Researcher: The target is a BRCT domain-containing protein from Spirochaetia.

Target sequence: MESGEEYEPLFAGEVWSVTGSFETFNPRSLALKEIEKRGGRTTGTISGKTTHLLAGRGAGSKLQQAQSLGVIIVDEEQFLKLLEGE

Starting minibinder: SRDFIMRWVKEIKGYIAEVKASLKKLSPKIKKAIKELEKLLKKVEKLVNDGKIEDADWMLNKAWNVQDKLANLAFKALLREKAEEAAEQNN

The two are predicted to dock like this:
Amino acid sequence: MESGEEYEPLFAGEVWSVTGSFETFNPRSLALKEIEKRGGRTTGTISGKTTHLLAGRGAGSKLQQAQSLGVIIVDEEQFLKLLEGE
Amino acid sequence: SRDFIMRWVKEIKGYIAEVKASLKKLSPKIKKAIKELEKLLKKVEKLVNDGKIEDADWMLNKAWNVQDKLANLAFKALLREKAEEAAEQNN
């Protein structure tokens, strides 16, 4: 863990799931690491604990599940803008 | 990192258990996806143990693609089971 550096706890208290394919975050682990560096928790499922879904191409039923539970849907472009806002 | 990869292996194993627990019946397609996912997880573990962390990272990403496929199948199966339960309760 790098302290006092460029990583504000932007995602503190948030639980993110990631699904689908990405241009920048390929492999998908790159996005997961960025979320965790900024205080977010990551999960492989959509549940009542999930706050955000980072959805790439081909998201399928995870996108539908997230929408039905009121999970905030973020695409790759929006995610990049969030990271830039640091 | 090694810790990141192994944490996700554990999470995916937990997901498999959750799928098995949530459905009354596992279709052949679901059983096949589970076996494929389990096989990929074993490969990830071996690669980590061999110190091949970048290869393990790529293998884990393959596992996530299979997990997405399994999730789609499991969701559709759950909806079918709920519809069947509702039909049995009506008249």

Modeller: All structures and outcomes here come from computational prediction, with no measurement of binding.

Researcher: Consider S1→Q with N61→Y in the binder. Is the pair predicted to raise, lower, or preserve binding?

Modeller: To lower it. Position 1 is in the binder's opening loop and 61 is on helix 3. Neither the starting design nor this candidate has a reliable placement on the target, so contacts cannot explain the drop. The start remains the running best.

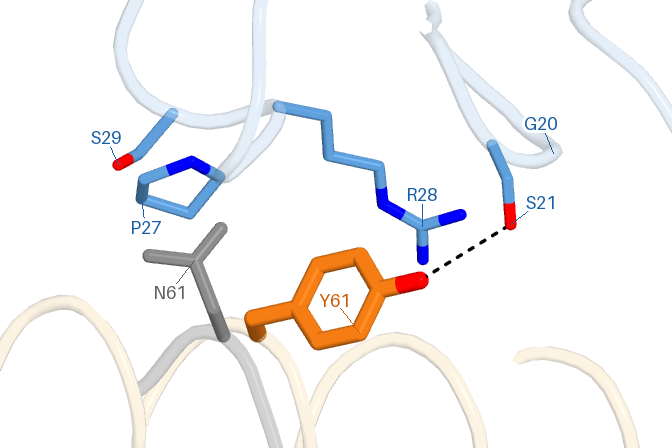
N61→Y near target G20, S21 and P27 to S29, with the old side chain gray, the new one orange and target residues blue. Throughout, dashed lines are the polar contacts of just the one model drawn; the text follows the consensus of the predictions, so the two can differ.

Researcher: Say what A71→K with F75→N does to the modelled interaction.

Modeller: It loosens it. These mutations add a positive charge and remove an aromatic ring on helix 3, but the docking stays too uncertain to tell which matters. Neither is kept.

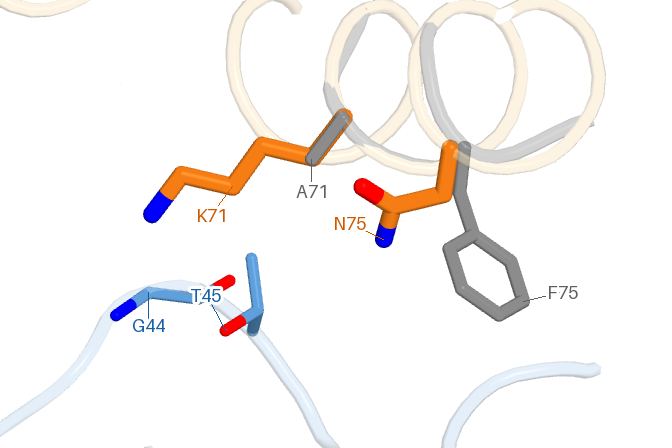
A71→K and F75→N near target G44 and T45, with the old binder laid onto the new pose.

Researcher: Is the N61→E variant predicted to bind more tightly than the running best?

Modeller: Yes, far more tightly, and the binder now settles into a definite position. Its E61 rests against target P27, hydrogen-bonds to the backbone of target R28 and forms a salt bridge with that arginine. Glutamate is longer than asparagine and negatively charged, which probably lets it engage both backbone and side chain. This becomes the running best.

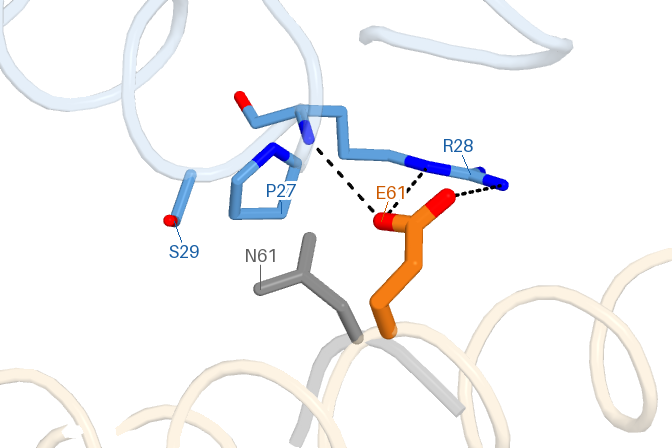
N61→E beside target P27, R28 and S29.

Researcher: How does W64→Y stack up against the running best on predicted binding?

Modeller: Behind it. On helix 3, binder W64 lies across target R28, S29 and L32. Tyrosine reaches R28 and L32 but loses S29, although binder F4 gains contact with target E36. The smaller ring may cover this patch less well in this particular design. W64 stays.

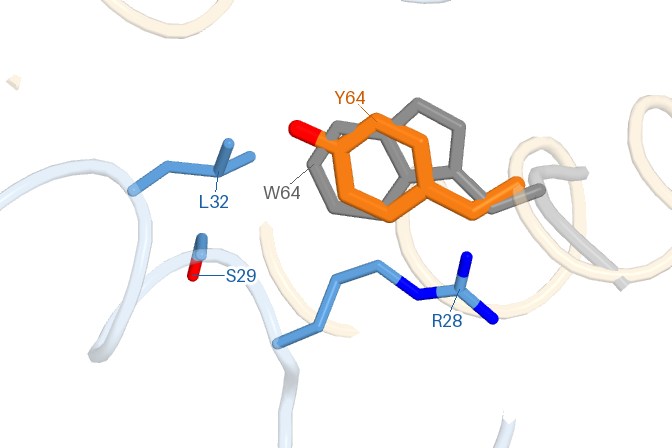
W64→Y beside target R28, S29 and L32.

Researcher: Consider I5→Y with D57→A. Do they raise, lower, or preserve predicted binding?

Modeller: They raise it. On helix 1, I5 has no lasting target contact, whereas tyrosine brings a hydroxyl and hydrogen-bonds to target K33. On helix 3, D57 gives up a hydrogen bond to target S29, and the alanine only grazes target P27 and S29. Binder F4 also meets target E36. The new bond may outweigh the lost one, but the two effects cannot be separated. Both mutations are kept.

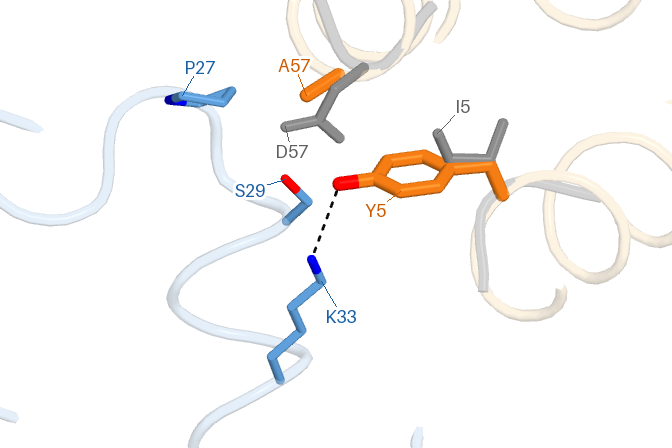
D57→A and I5→Y with target P27, S29 and K33.

Researcher: Say what W58→L is expected to do to the interaction.

Modeller: It loosens it. Binder W58, on helix 3, leans against target N26 and P27, and leucine holds neither. Binder A71 and N72 make new contacts with target S61, apparently without compensating. Proline often stacks well against aromatic rings, so the broad face of tryptophan may be what suits this loop. W58 stays.

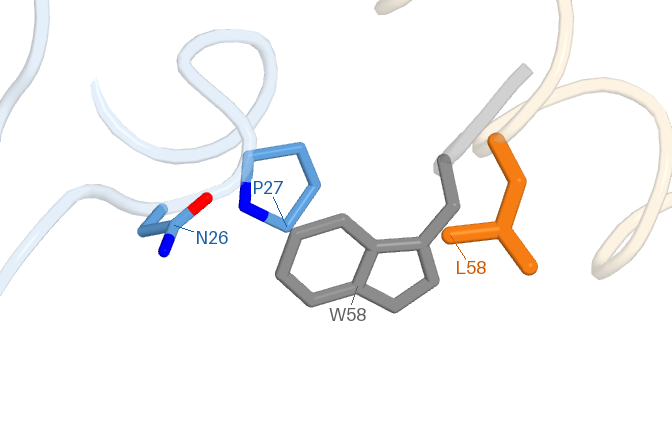
W58→L beside target N26 and P27.

Researcher: Does the variant with A71→N and N72→D bind more tightly than the running best in the prediction?

Modeller: Yes, more tightly. Further along helix 3, A71 only brushes target S61, while asparagine hydrogen-bonds to target S61 and Q65. D72 preserves the bonds N72 makes to the backbone and side chain of S61. That serine is near the start of a target helix, where a negative charge is often welcome, so either mutation could contribute. Both carry forward.

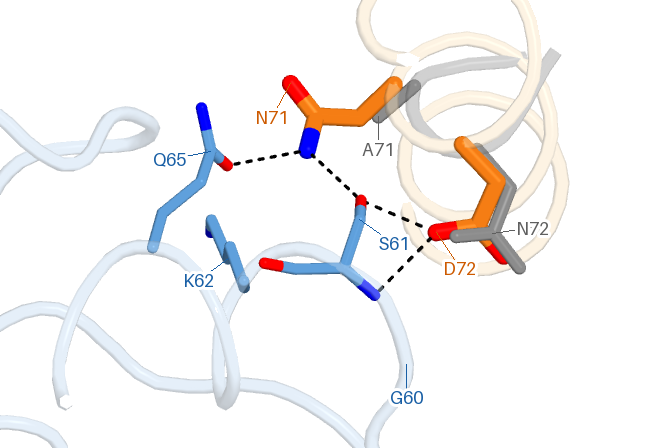
N72→D and A71→N with target G60, S61, K62 and Q65.

Researcher: How does Y5→Q with F75→Y compare with the running best on computed binding?

Modeller: Far behind it. Glutamine at binder position 5 loses the bond to target K33. On helix 3, Y75 sits against target S61 and Q65 as F75 does, but binder D72 trades its side-chain bonds to S61 for a touch and a bond from its own backbone. Binder E61 also loses its salt bridge to target R28. The disturbance spreads across the interface and cannot be assigned to one mutation. Both are dropped.

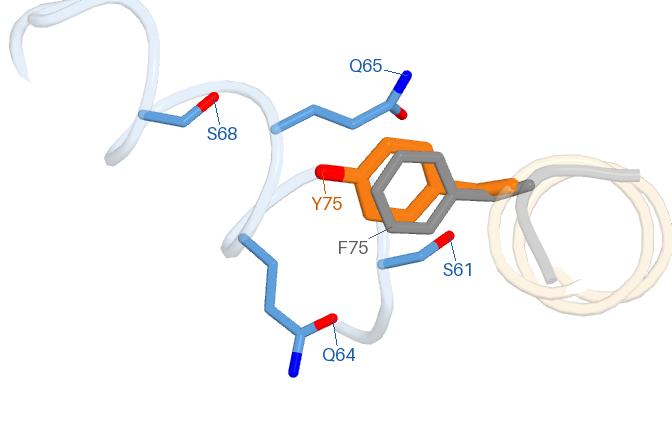
F75→Y with target S61, Q64, Q65 and S68.

Researcher: Consider E61→T, N65→F and D72→T together. Is binding predicted to rise, fall, or hold?

Modeller: To fall sharply, with no dependable placement left. In the running best, these helix 3 residues all make polar contacts: E61 and N65 with target R28, and D72 with target S61. Removing two negative charges and replacing an amide with a nonpolar ring plausibly dismantles that network, though their shares are unknown. None is kept.

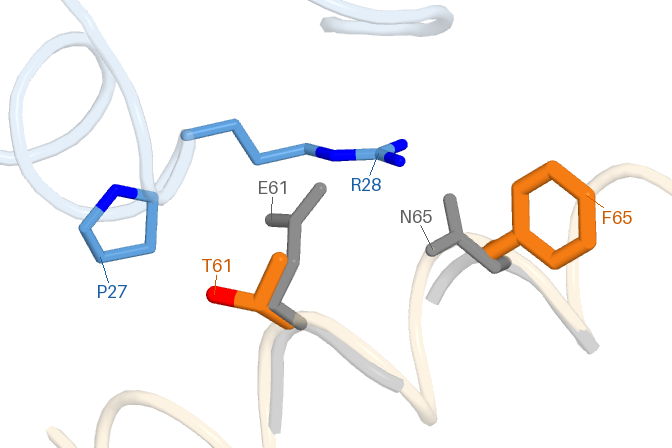
E61→T and N65→F near target P27 and R28, with the variant laid onto the earlier pose.

Researcher: Say what D68→W, N71→S and D72→S do to the predicted interaction.

Modeller: They loosen it greatly, and the docking again becomes uncertain. Binder D68, also on helix 3, hydrogen-bonds to target T19 and forms a salt bridge with target R28. Tryptophan is bulky and uncharged, and serines may be too short to reproduce the bonds of N71 and D72 around target S61. Any of these could be responsible, and all are discarded.

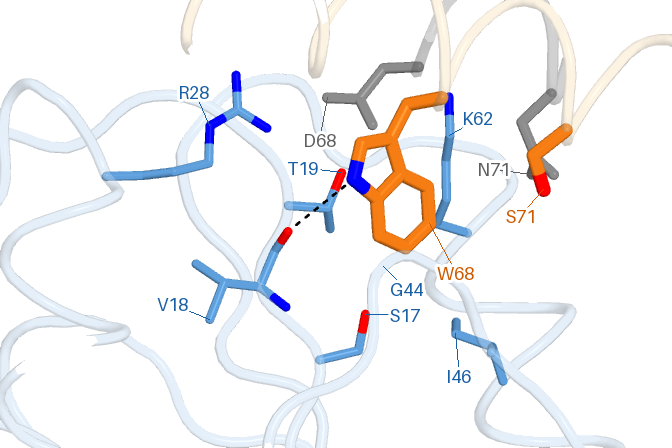
D68→W and N71→S with target residues including T19, R28, G44 and K62.

Researcher: Is the E61→M variant expected to bind more tightly than the running best?

Modeller: No, far less tightly. This mutation alone leaves the binder without a trustworthy position. Methionine has similar reach, but cannot replace glutamate's salt bridge or backbone hydrogen bond at target R28. Filling the space seems insufficient, and E61 stays.

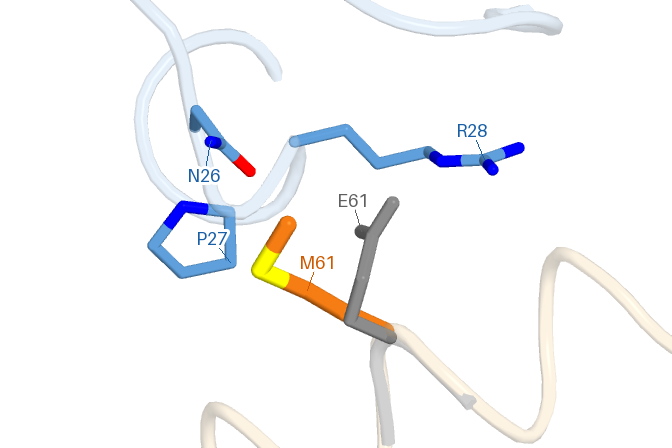
E61→M near target N26, P27 and R28, with the variant laid onto the earlier pose.

Researcher: How does W58→L with D72→Y stack up on predicted binding?

Modeller: Far behind the running best, with no convincing docking. The candidate removes the ring lying against target N26 and P27 and puts a bulky one where aspartate bonds to target S61. W58→L is already unfavorable alone in an earlier design, and disturbing a second site may compound that. Neither carries forward.

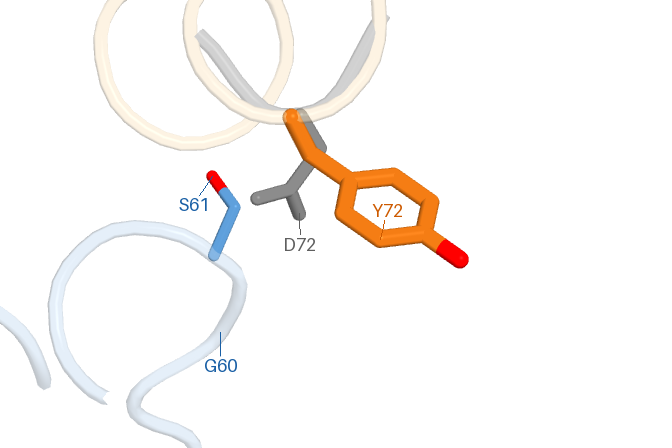
D72→Y near target G60 and S61, with the variant laid onto the earlier pose.

Researcher: Consider N65→Q. Does it raise, lower, or preserve modelled binding?

Modeller: It raises it. Binder N65 hydrogen-bonds to target R28, while glutamine bonds instead to the backbone of target G20 and to target S21. An extra methylene seems to carry the same amide within reach of that loop. This is the new running best.

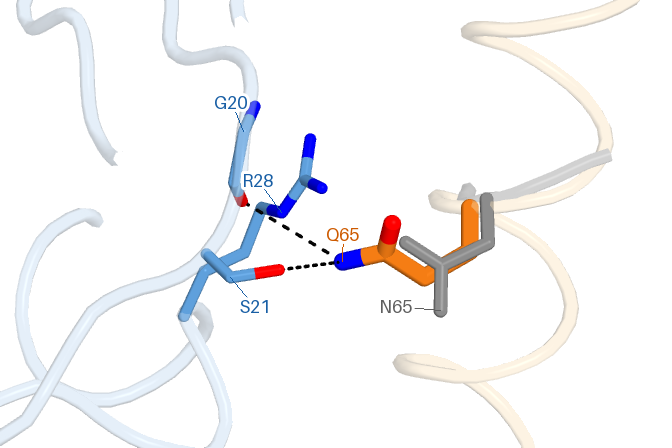
N65→Q with target G20, S21 and R28.

Researcher: Say what E61→D does to the computed interaction.

Modeller: It loosens it greatly. Aspartate still touches target P27 and bonds to the backbone of target R28, but the salt bridge disappears. Binder D68 gains a salt bridge to target K62 while losing its packing against target T19 and its bond to the target's G20 backbone. Since the charge is unchanged, the shorter reach is the likely cause. E61 stays.

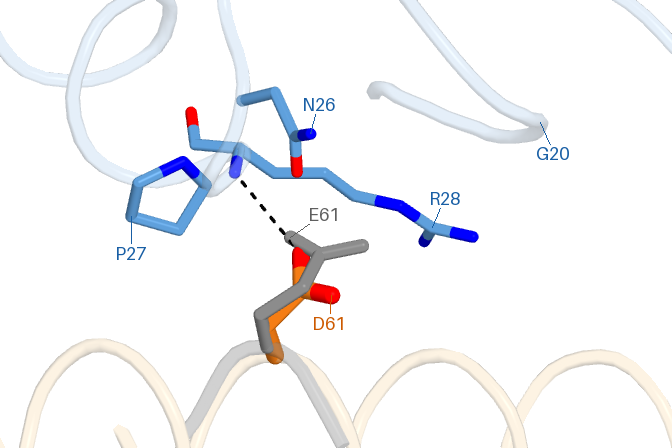
E61→D with target G20, N26, P27 and R28.

Researcher: Is the variant with I12→L and E88→K predicted to bind more tightly than the running best?

Modeller: No, about as tightly. Position 12 on helix 1 and position 88 near the end of helix 3 have no persistent target contact before or after. Binder Q67 gains a bond to the backbone of target G44, without a clear benefit. The running best is unchanged.

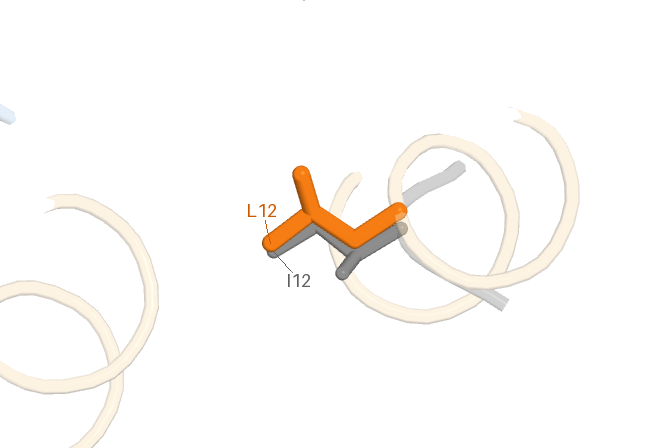
I12→L, with no target residue close enough to be drawn.

Researcher: How does the candidate with I12→L, P28→G and W64→Y stack up on predicted binding?

Modeller: Ahead of the running best. Binder positions 12 and 28, the latter on helix 2, stay out of steady contact. Y64 now covers target R28, S29 and L32, just as tryptophan does. Helix 1 engages further: Y5 presses against target K33, W8 hydrogen-bonds to target T42, and E11 meets target T43. Since W64→Y alone is unfavorable in an earlier design, its effect may depend on its surroundings. The helices may sit slightly differently, but no single mutation can take the credit. All three are kept.

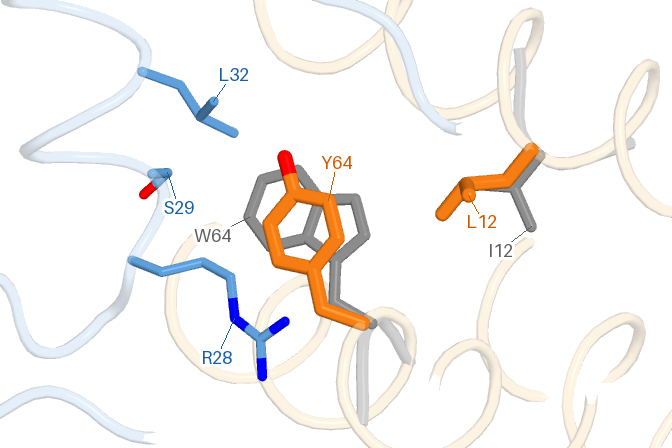
W64→Y and I12→L with target R28, S29 and L32.

Researcher: Consider F4→Y. Does it raise, lower, or preserve predicted binding?

Modeller: It lowers it greatly. On helix 1, binder F4 nestles against target S29, L32, K33 and E36. Tyrosine loses L32, and the contacts just gained by binder Y5, W8 and E11 go too. The added hydroxyl may fit poorly and displace the helix. F4 stays.

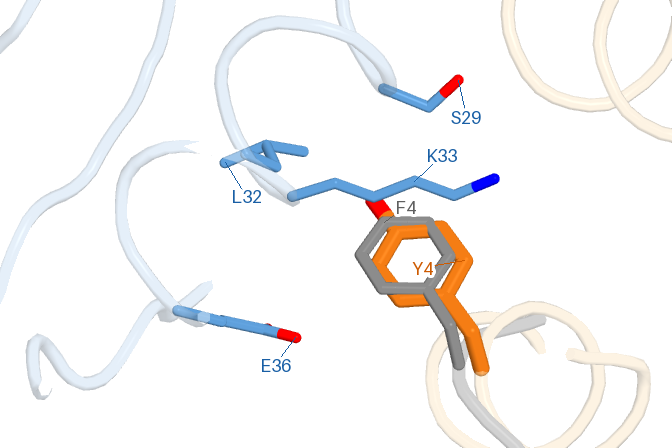
F4→Y with target S29, L32, K33 and E36.

Researcher: Which design is best overall?

Modeller: The one combining I5→Y, I12→L, P28→G, D57→A, N61→E, W64→Y, N65→Q, A71→N and N72→D. It is predicted to bind far better than the start, with a confidently modelled interface.

Final sequence: SRDFYMRWVKELKGYIAEVKASLKKLSGKIKKAIKELEKLLKKVEKLVNDGKIEDAAWMLEKAYQVQDKLNDLAFKALLREKAEEAAEQNN

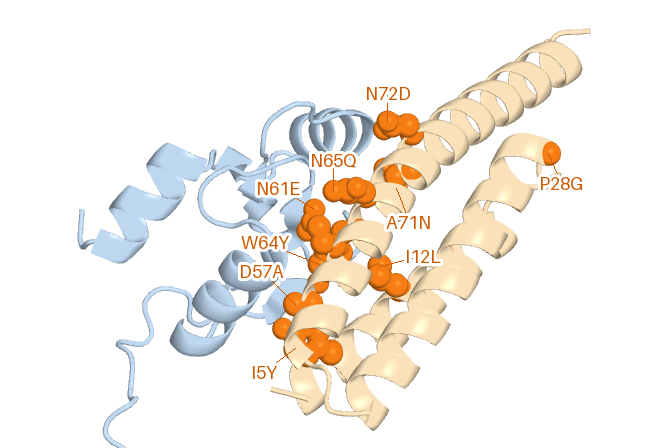
The final complex, with the target pale blue, the binder pale orange and side chains that differ from the start as orange spheres.

Researcher: What does this target want from a binder?

Modeller: The predictions favor acidic side chains at target R28, flanked by aromatic packing. On binder helix 3, the clearest preference is glutamate at 61, apparently for both charge and length. D68 also pairs with R28 and bonds to target T19 and G20. Tryptophan suits 58, against target N26 and P27, while 64 takes tryptophan or tyrosine depending on context. Glutamine is favored over asparagine at 65, although its bonds are not among the final design's contacts. Polar N71 and D72 hold target S61, with F75 alongside, and Q67 bonds to the target's G44 backbone.

On binder helix 1, the predictions favor phenylalanine at 4, against the target helix bearing L32. Y5 engages target K33, R7 pairs with target E36, and W8 and E11 cover target T42 to G44, though positions 7, 8 and 11 are never varied here.

The predictions disfavor shortening or neutralizing binder E61, replacing W58 with leucine, adding a hydroxyl to F4, and replacing several of helix 3's polar contact residues at once with bulky or short uncharged ones.